Designing a minibinder against the S4 domain-containing protein YaaA

The target was the S4 domain-containing protein YaaA from Bacillales.

Target sequence: MYYWQNFSKIEGSDKKRLGVKFLAETVKINSEFVTLGQLLQMIDVVSTGGMAKAYLSENTIYINGEQDNRRGKKLRNGDVILVPGVGKVKIEQGK

Starting binder sequence: SLDMILLEFLADVIIVVRKMKDKKLAKAAMIVATKLVMGMVKSPPAKKFVKDEERFYMKSPEVKKVKVSKKDVEKVKKEIEEEMEEYVKEKSQ

Modelled complex:
């Protein structure tokens, strides 16, 4: 996929094909799930659980195409999350 | 849904603009993409998401100091529109 090809021409220097698969940040988990609050700490959006609560009260999160801001929402292998200021995050379970 | 496709497009734009060396062009691209997506998304949560993304991008001191002209915006407008249309078309299949 050659998305952003014309954009690279405007730059005239660095060009990268930005396929959908290459634009998602992958977060690996060792458990069956992590909560949304835990995810925000894992990706350094916030430092503590209390900050996660504040972040989620102020910002809109989408999980698998549906708005869901619950700090306790369980995120499992294959879930895709849109996080303001970060982008797309995909959950991958190791073991 | 079209709202989700547009929000994912905006998320992709953010990744691209972070990597761009031309900071005026990057900021112009973000401004154009934000405006286009805001004009097309329908649900209140989607509109709020776009505002949240814009806020996070614009709060950085490095971004705040970048001045963007109408000429900078016009340089990227057609290209961003075309990329968005292609993204929507492909994701809607």
């Amino acid at each position: 996929m050659y998305y952003w090809q014309n954009f690279s021409k405007i730059e005239g220097s660095d060009k990268k094909r930005l396929g959908v698969k290459f634009l998602a940040e992958t977060v690996k988990i060792n458990s069956e799930f992590v909560t949304l609050g835990q995810l925000l700490q894992m990706i350094d959006v916030v430092s503590t659980g209390g900050m996660a609560k504040a972040y989620l009260s102020e910002n809109t999160i989408y999980i698998n195409g549906e708005q869901d801001n619950r700090r306790g929402k369980k995120l499992r292998n294959g879930d895709v999350i849109l996080v303001p200021g970060v982008g797309k995050v995909k959950i991958e379970q190791g073991k | 849904s079209l709202d989700m496709i547009l929000l994912e497009f905006l998320a992709d734009v953010i990744i691209v603009v972070r990597k761009m060396k031309d900071k005026k062009l990057a900021k112009a691209a973000m401004i154009v993409a934000t405006k286009l997506v805001m004009g097309m998304v329908k649900s209140p949560p989607a509109k709020k998401f776009v505002k949240d993304e814009e806020r996070f991008y614009m709060k950085s001191p490095e971004v705040k100091k970048v001045k963007v002209s109408k000429k900078d915006v016009e340089k990227v407008k057609k290209e961003i529109e075309e990329e968005m249309e292609e993204y929507v078309k492909e994701k809607s299949q």

All structures and effects below were computed rather than measured, with each change judged by comparing predicted interfaces.

1. The first round made the change E8N in helix 1 of the binder, where Glu8 lay against the target's Leu82 and Lys88. The change was predicted to be tolerated, and the starting design remained the reference, the best design so far. The shorter, neutral Asn8 kept the contact with Leu82 but not with Lys88, and the binder's Glu79 left target Phe7. In this pose, a negative charge at position 8 seemed dispensable.

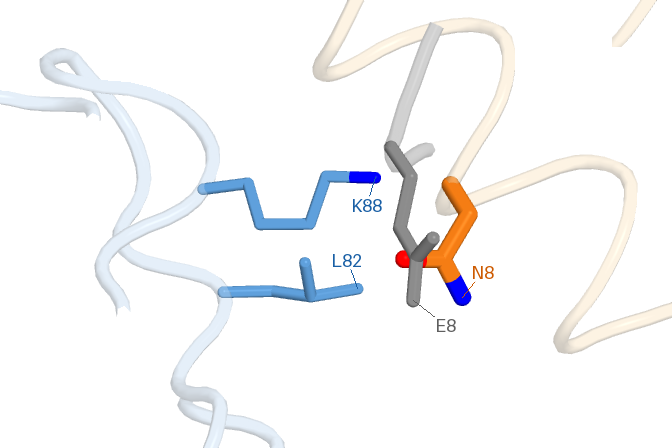
E8N beside target Leu82 and Lys88, with the old side chain in gray, the new one in orange and target residues in blue. Dashes in these pictures mark polar contacts in a single prediction; a bond that most other predictions lack is treated as absent in the text.

2. E86D shortened an acidic side chain in binder helix 5 that had no stable contact with the target. Computed binding stayed about level, and the change was not kept. Asp86 found no partner either, which probably explains the indifference, although the binder's Glu79 lost its packing against target Asn6 and Phe7.

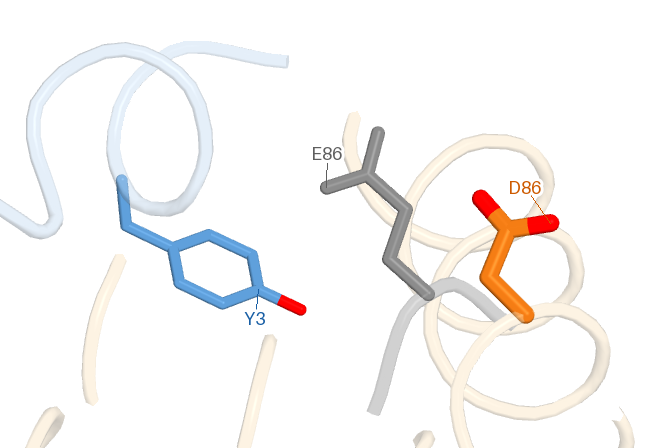
E86D, shown with target Tyr3.

3. I14F+M20D altered two binder sites: Ile14 in helix 1, which made no lasting contact, and Met20 in the following loop, which rested on target Phe7 and Glu11. Predicted affinity increased, and this design became the reference. Phe14 reached target Gly85, while Asp20 only grazed target Phe7 and Ser8. The binder shifted, bringing its Phe49 onto target Val83 and giving up contacts with target Trp4 and Gly87. Glycine leaves backbone exposed for a large side chain to cover, so the new ring may have helped, but this round could not separate the two changes.

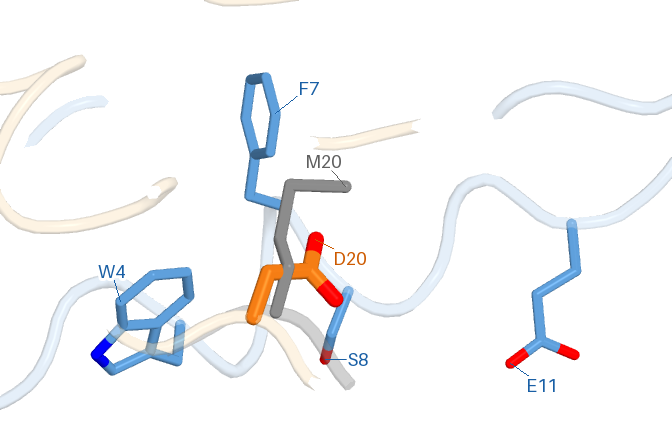
M20D among target Trp4, Phe7, Ser8 and Glu11.

4. K19I replaced Lys19 in binder helix 1, a residue with no regular partner on the target. The variant came out behind in the prediction and was dropped. Ile19 met target Phe7 and the pose moved, adding some contacts but removing the packing of binder Glu8 on target Lys88 and of binder Glu53 on target Pro84. The new hydrophobic contact may have cost more through this rearrangement than it contributed.

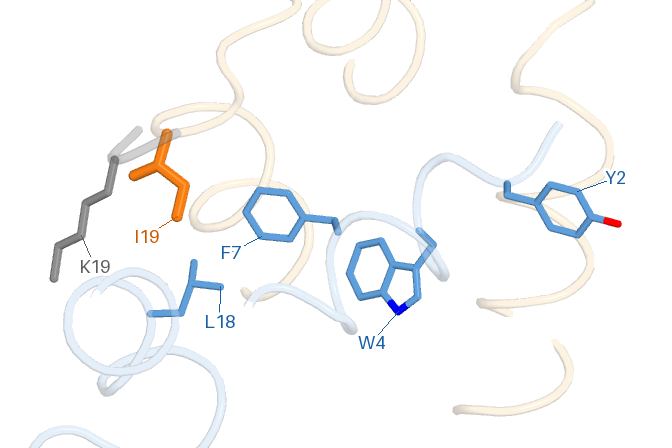
K19I with target Tyr2, Trp4, Phe7 and Leu18.

5. In binder helix 2, L25R put a long, charged side chain in place of a leucine that only brushed target Ile10. By the model, the variant was about as likely to bind as the reference, which was retained. In a shifted pose, Arg25 lay against target Tyr3, which also gained a hydrogen bond from binder Asp20 and a contact with binder Ala29. These additions did not translate into a predicted benefit.

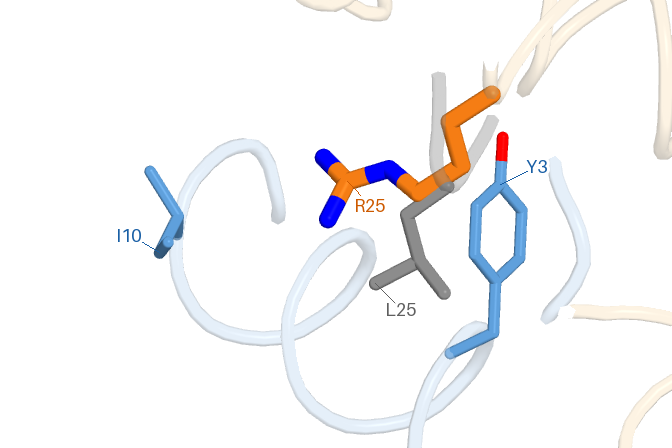
L25R with target Tyr3 and Ile10.

6. F14L exchanged the binder's aromatic ring over target Gly85 for an aliphatic side chain. Predicted affinity was essentially unchanged, so Phe14 stayed. Leu14 still covered Gly85 despite some movement of the binder, suggesting that this contact needed hydrophobic reach more than aromatic character.

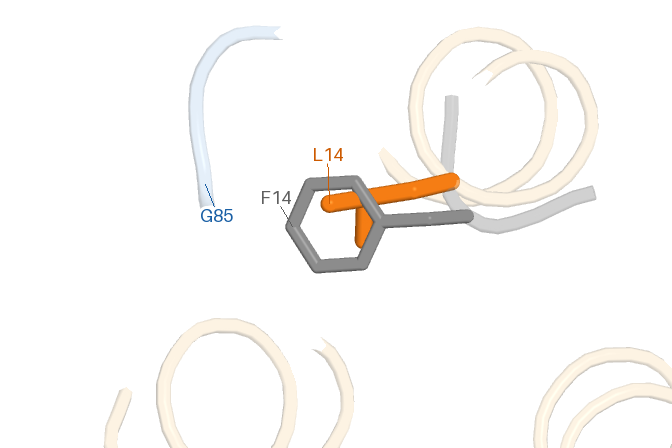
F14L next to target Gly85.

7. K48E reversed a charge in binder helix 3, where Lys48 donated a hydrogen bond to the backbone of target Glu58. The prediction put the two designs roughly even, and Lys48 was kept. Glu48, unable to donate that bond, made only glancing contact with target Thr60, and the pose shifted, parting binder Glu53 from target Pro84. The lysine's bond was apparently worth little, as is common for flexible surface side chains.

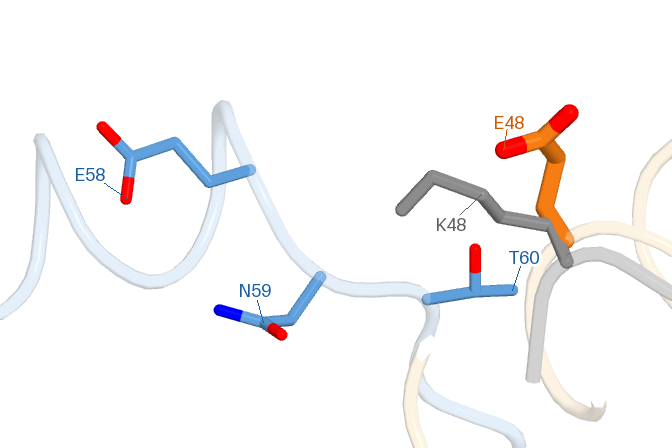
K48E near target Glu58, Asn59 and Thr60.

8. E8N was applied to the reference carrying I14F+M20D, in which binder Glu8 touched target Leu82 and formed a salt bridge with target Lys88. Computed binding went up, and the change was carried forward. Asn8 stayed against Leu82 as the pose adjusted, and binder Asp12 took over the salt bridge to Lys88. Binder Phe14 and Ile15 gained contacts with target Val86 and Gly87 respectively, while helix 3 lost a few. Removing one of two neighbouring acids may have let helix 1 settle better along the target strand. The contrast with round 1 showed that a change's effect can depend on the rest of the design.

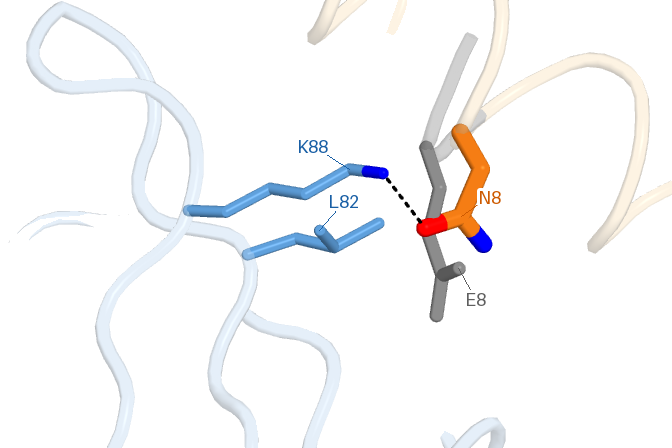
E8N with target Leu82 and Lys88.

9. D52H changed an aspartate in binder helix 3 that sat against target Asn59 and Pro84 and hydrogen-bonded to the backbone of target Thr60. This was predicted to be damaging and was discarded. His52 preserved those contacts and added a bond to the backbone of target Glu58, but binder Lys48 lost its own bond there and its contact with Thr60. The bulkier ring may have crowded the site, since losing the lysine's bond had mattered little in round 7.

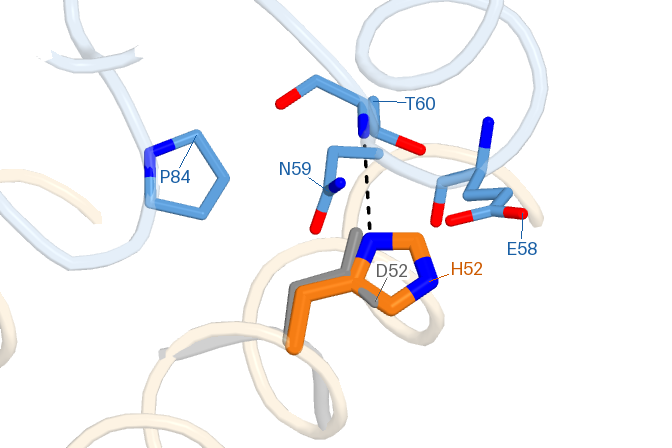
D52H among target Glu58, Asn59, Thr60 and Pro84.

10. F14N placed a small amide where the binder's Phe14 covered target Gly85 and Val86. Predicted affinity decreased, and the reference stood. Asn14 made no persistent contact, and binder Ile15 came away from target Gly87, although binder Asp52 regained a hydrogen bond to target Thr60. Asparagine was probably too short and polar to cover this patch.

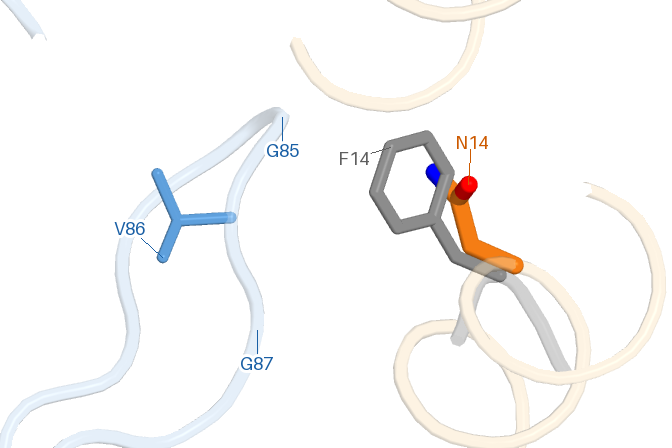
F14N with target Gly85, Val86 and Gly87.

11. F14T tried a small, beta-branched residue at the same binder position, again replacing the ring on target Gly85 and Val86. The model made this variant less likely to bind, and it was set aside. Thr14 had no stable hold on the target, and around target Thr60, binder Lys48 lost its packing while binder Asp52 gained a hydrogen bond. Together with the leucine result, this pointed to a need for a longer, nonpolar side chain.

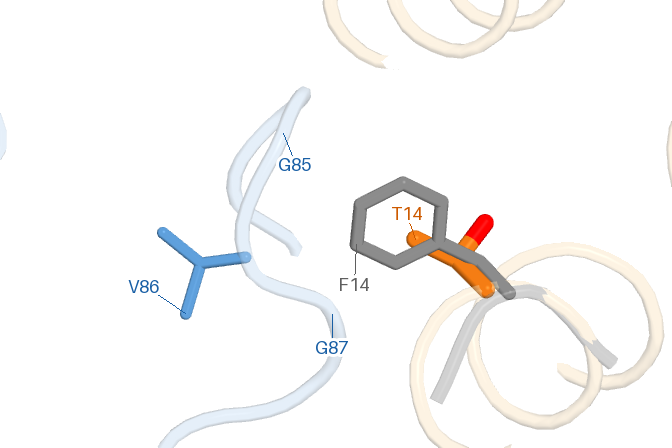
F14T with target Gly85, Val86 and Gly87.

12. E53M replaced a glutamate in binder helix 3 that hydrogen-bonded to the backbone of target Gly85. The variant came out ahead in the prediction and became the reference. Met53 gave up that bond and lay against target Pro84, and binder Asp52 recovered its additional hydrogen bond to target Thr60. A flexible, nonpolar side chain plausibly suited the proline ring better than a carboxylate, which is costly to remove from water.

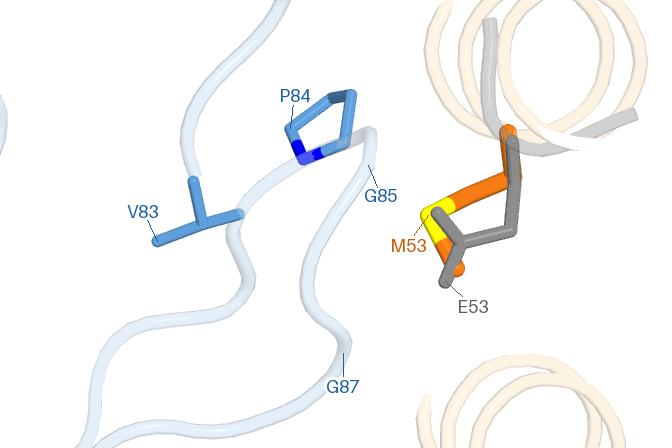
E53M beside target Val83, Pro84, Gly85 and Gly87.

13. I15M lengthened a side chain in binder helix 1 that contacted target Leu23 and Gly87. Computed binding hardly moved, and Ile15 was retained. Met15 kept both partners and extended to target Ala24 and Glu25, while binder Glu90 gained a salt bridge with target Arg17. However, hydrogen bonds from binder Arg18 to target Gly85 and from binder Asp52 to target Thr60 were lost, so gains and losses may have cancelled.

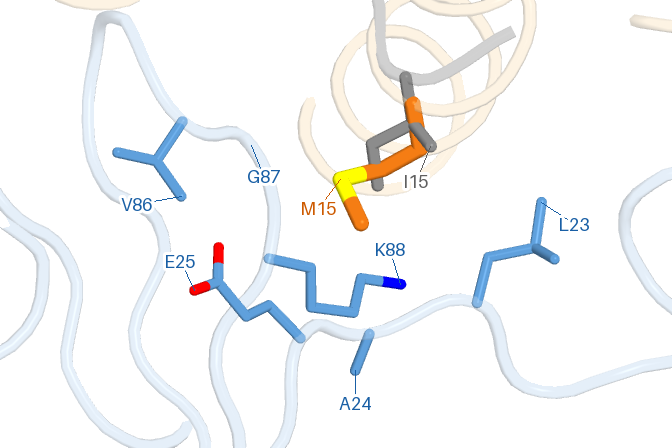
I15M with target Leu23, Ala24, Glu25 and Gly87.

14. E79D shortened Glu79 in binder helix 5, which lay along target Tyr2, Tyr3 and Trp4 and bonded to the backbone of the latter two. The change was predicted to be tolerated, without displacing the reference. Asp79 bonded to the backbone of Tyr2 and Tyr3 instead and packed only against Tyr2, which also gained a hydrogen bond from binder Glu83. Either acid seemed able to engage this stretch of backbone.

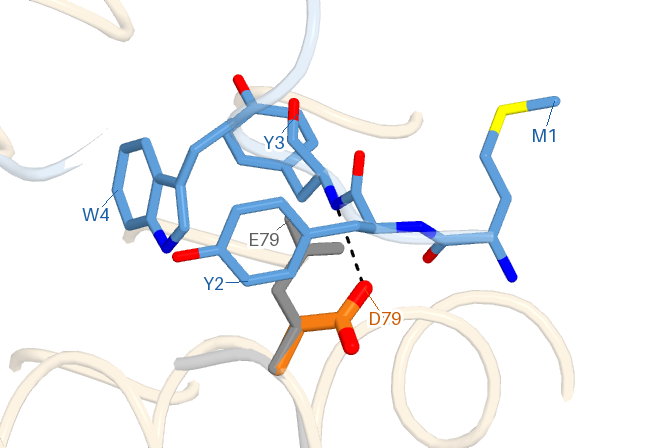
E79D alongside target Met1, Tyr2, Tyr3 and Trp4.

15. I15M+K77A combined a change at binder Ile15, which touched target Leu23 and Gly87, with one at Lys77 in binder helix 5, which had no consistent contact. Predicted affinity remained about the same, and neither change was adopted. Met15 added target Ala24, and Ala77 stayed out of the interface. The two hydrogen bonds lost in round 13 disappeared again, as did the contact between binder Asn8 and target Leu82. Since I15M alone had behaved similarly, K77A appeared to have little effect.

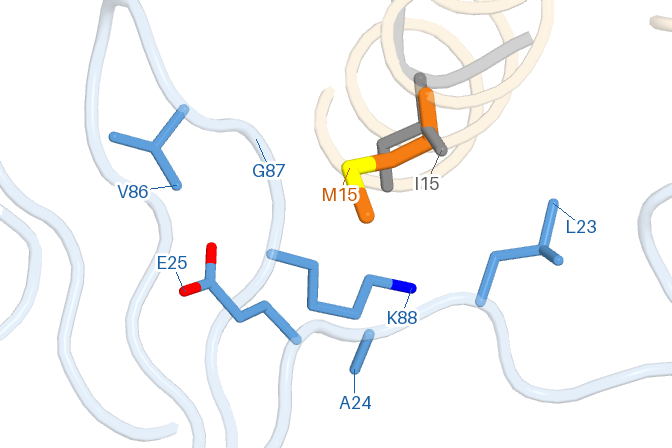
I15M near target Leu23, Ala24 and Gly87.

16. F14N was made in the reference that now included Met53, with binder Phe14 still lying on target Gly85 and Val86. Computed binding went down sharply, and the change was rejected. Asn14 only skimmed target Val86 and Gly87, and binder Lys48 lost contact with target Thr60. Loss of nonpolar cover was again the likely cause, though the contacts did not explain why the penalty was larger than in round 10.

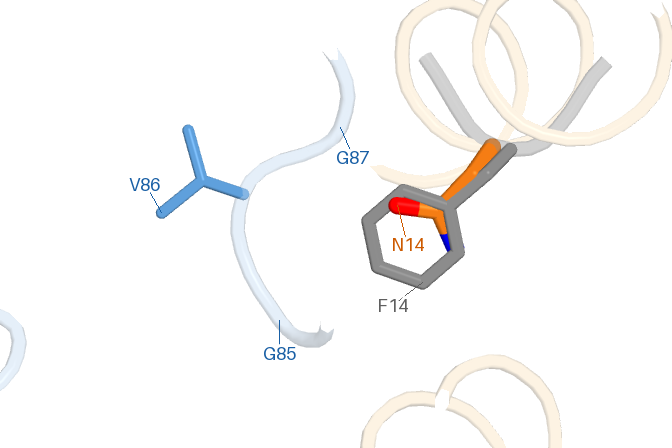
F14N beside target Gly85, Val86 and Gly87.

17. R18K+F56P changed Arg18 in binder helix 1, which hydrogen-bonded to the backbone of target Gly85, and Phe56 in binder helix 3, which nestled among target Tyr55, Asn59, Pro84 and Gly85. The pair came out behind in the prediction and was not kept. Lys18 scarcely reached Gly85, and Pro56 retained only Gly85 of the ring's former partners. The lost bond, the lost aromatic packing and proline's tendency to disrupt helices could each have contributed, and neither change was tested alone.

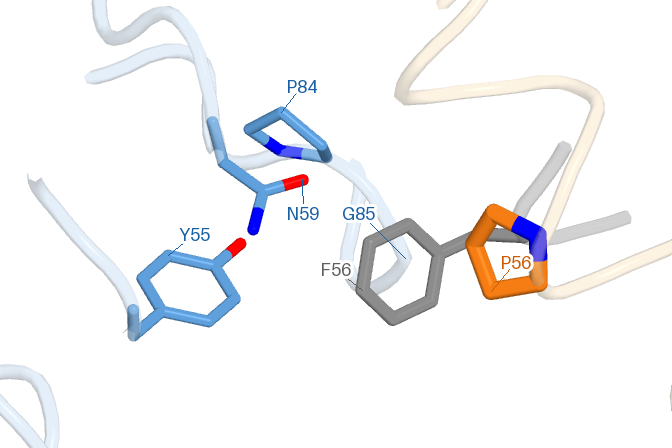
F56P among target Tyr55, Asn59, Pro84 and Gly85.

The best design overall was the one from round 12, carrying E8N+I14F+M20D+E53M. It came out far ahead of the starting design in the prediction, and its interface was modelled with confidence.

Final binder sequence: SLDMILLNFLADVFIVVRKDKDKKLAKAAMIVATKLVMGMVKSPPAKKFVKDMERFYMKSPEVKKVKVSKKDVEKVKKEIEEEMEEYVKEKSQ

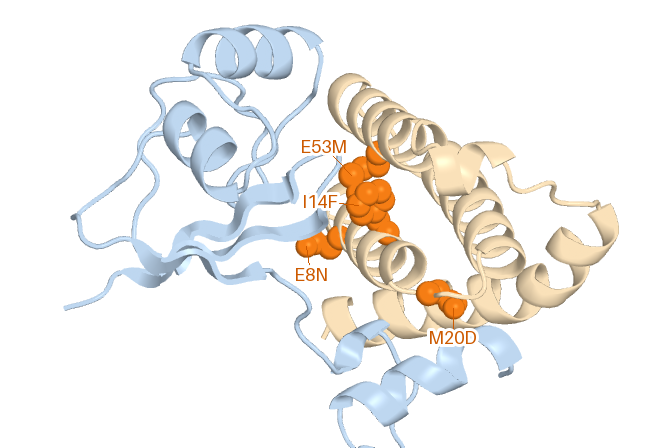
The final complex, with the target in pale blue, the binder in pale orange and side chains that differ from the start as orange spheres.

Taken together, the predictions favored nonpolar cover for the target's stretch from Leu82 to Gly87. On binder helix 1, this meant phenylalanine or leucine at position 14 over target Gly85, and isoleucine or methionine at position 15 against target Leu23 and Gly87. On binder helix 3, Phe49, Met53 and Phe56 surrounded target Pro84. Of these three, only position 53 was tested alone, and there methionine was preferred to glutamate.

Around that patch, the model favored compact polar residues. Once I14F+M20D was present, it preferred a neutral Asn8 on the binder, leaving binder Asp12 to pair with target Lys88; in the final model Asn8 also hydrogen-bonded to that lysine. Aspartate did better than histidine at binder position 52, beside target Thr60, and either acid served at binder position 79, along the target's N-terminal backbone. The changes tried at binder positions 25, 48, 77 and 86 made little predicted difference.

The predictions argued against small polar residues at binder position 14, isoleucine at 19, histidine at 52 and the combination R18K+F56P. Extra contacts did not reliably raise predicted affinity, and in several rounds they came at the expense of interactions elsewhere in the interface.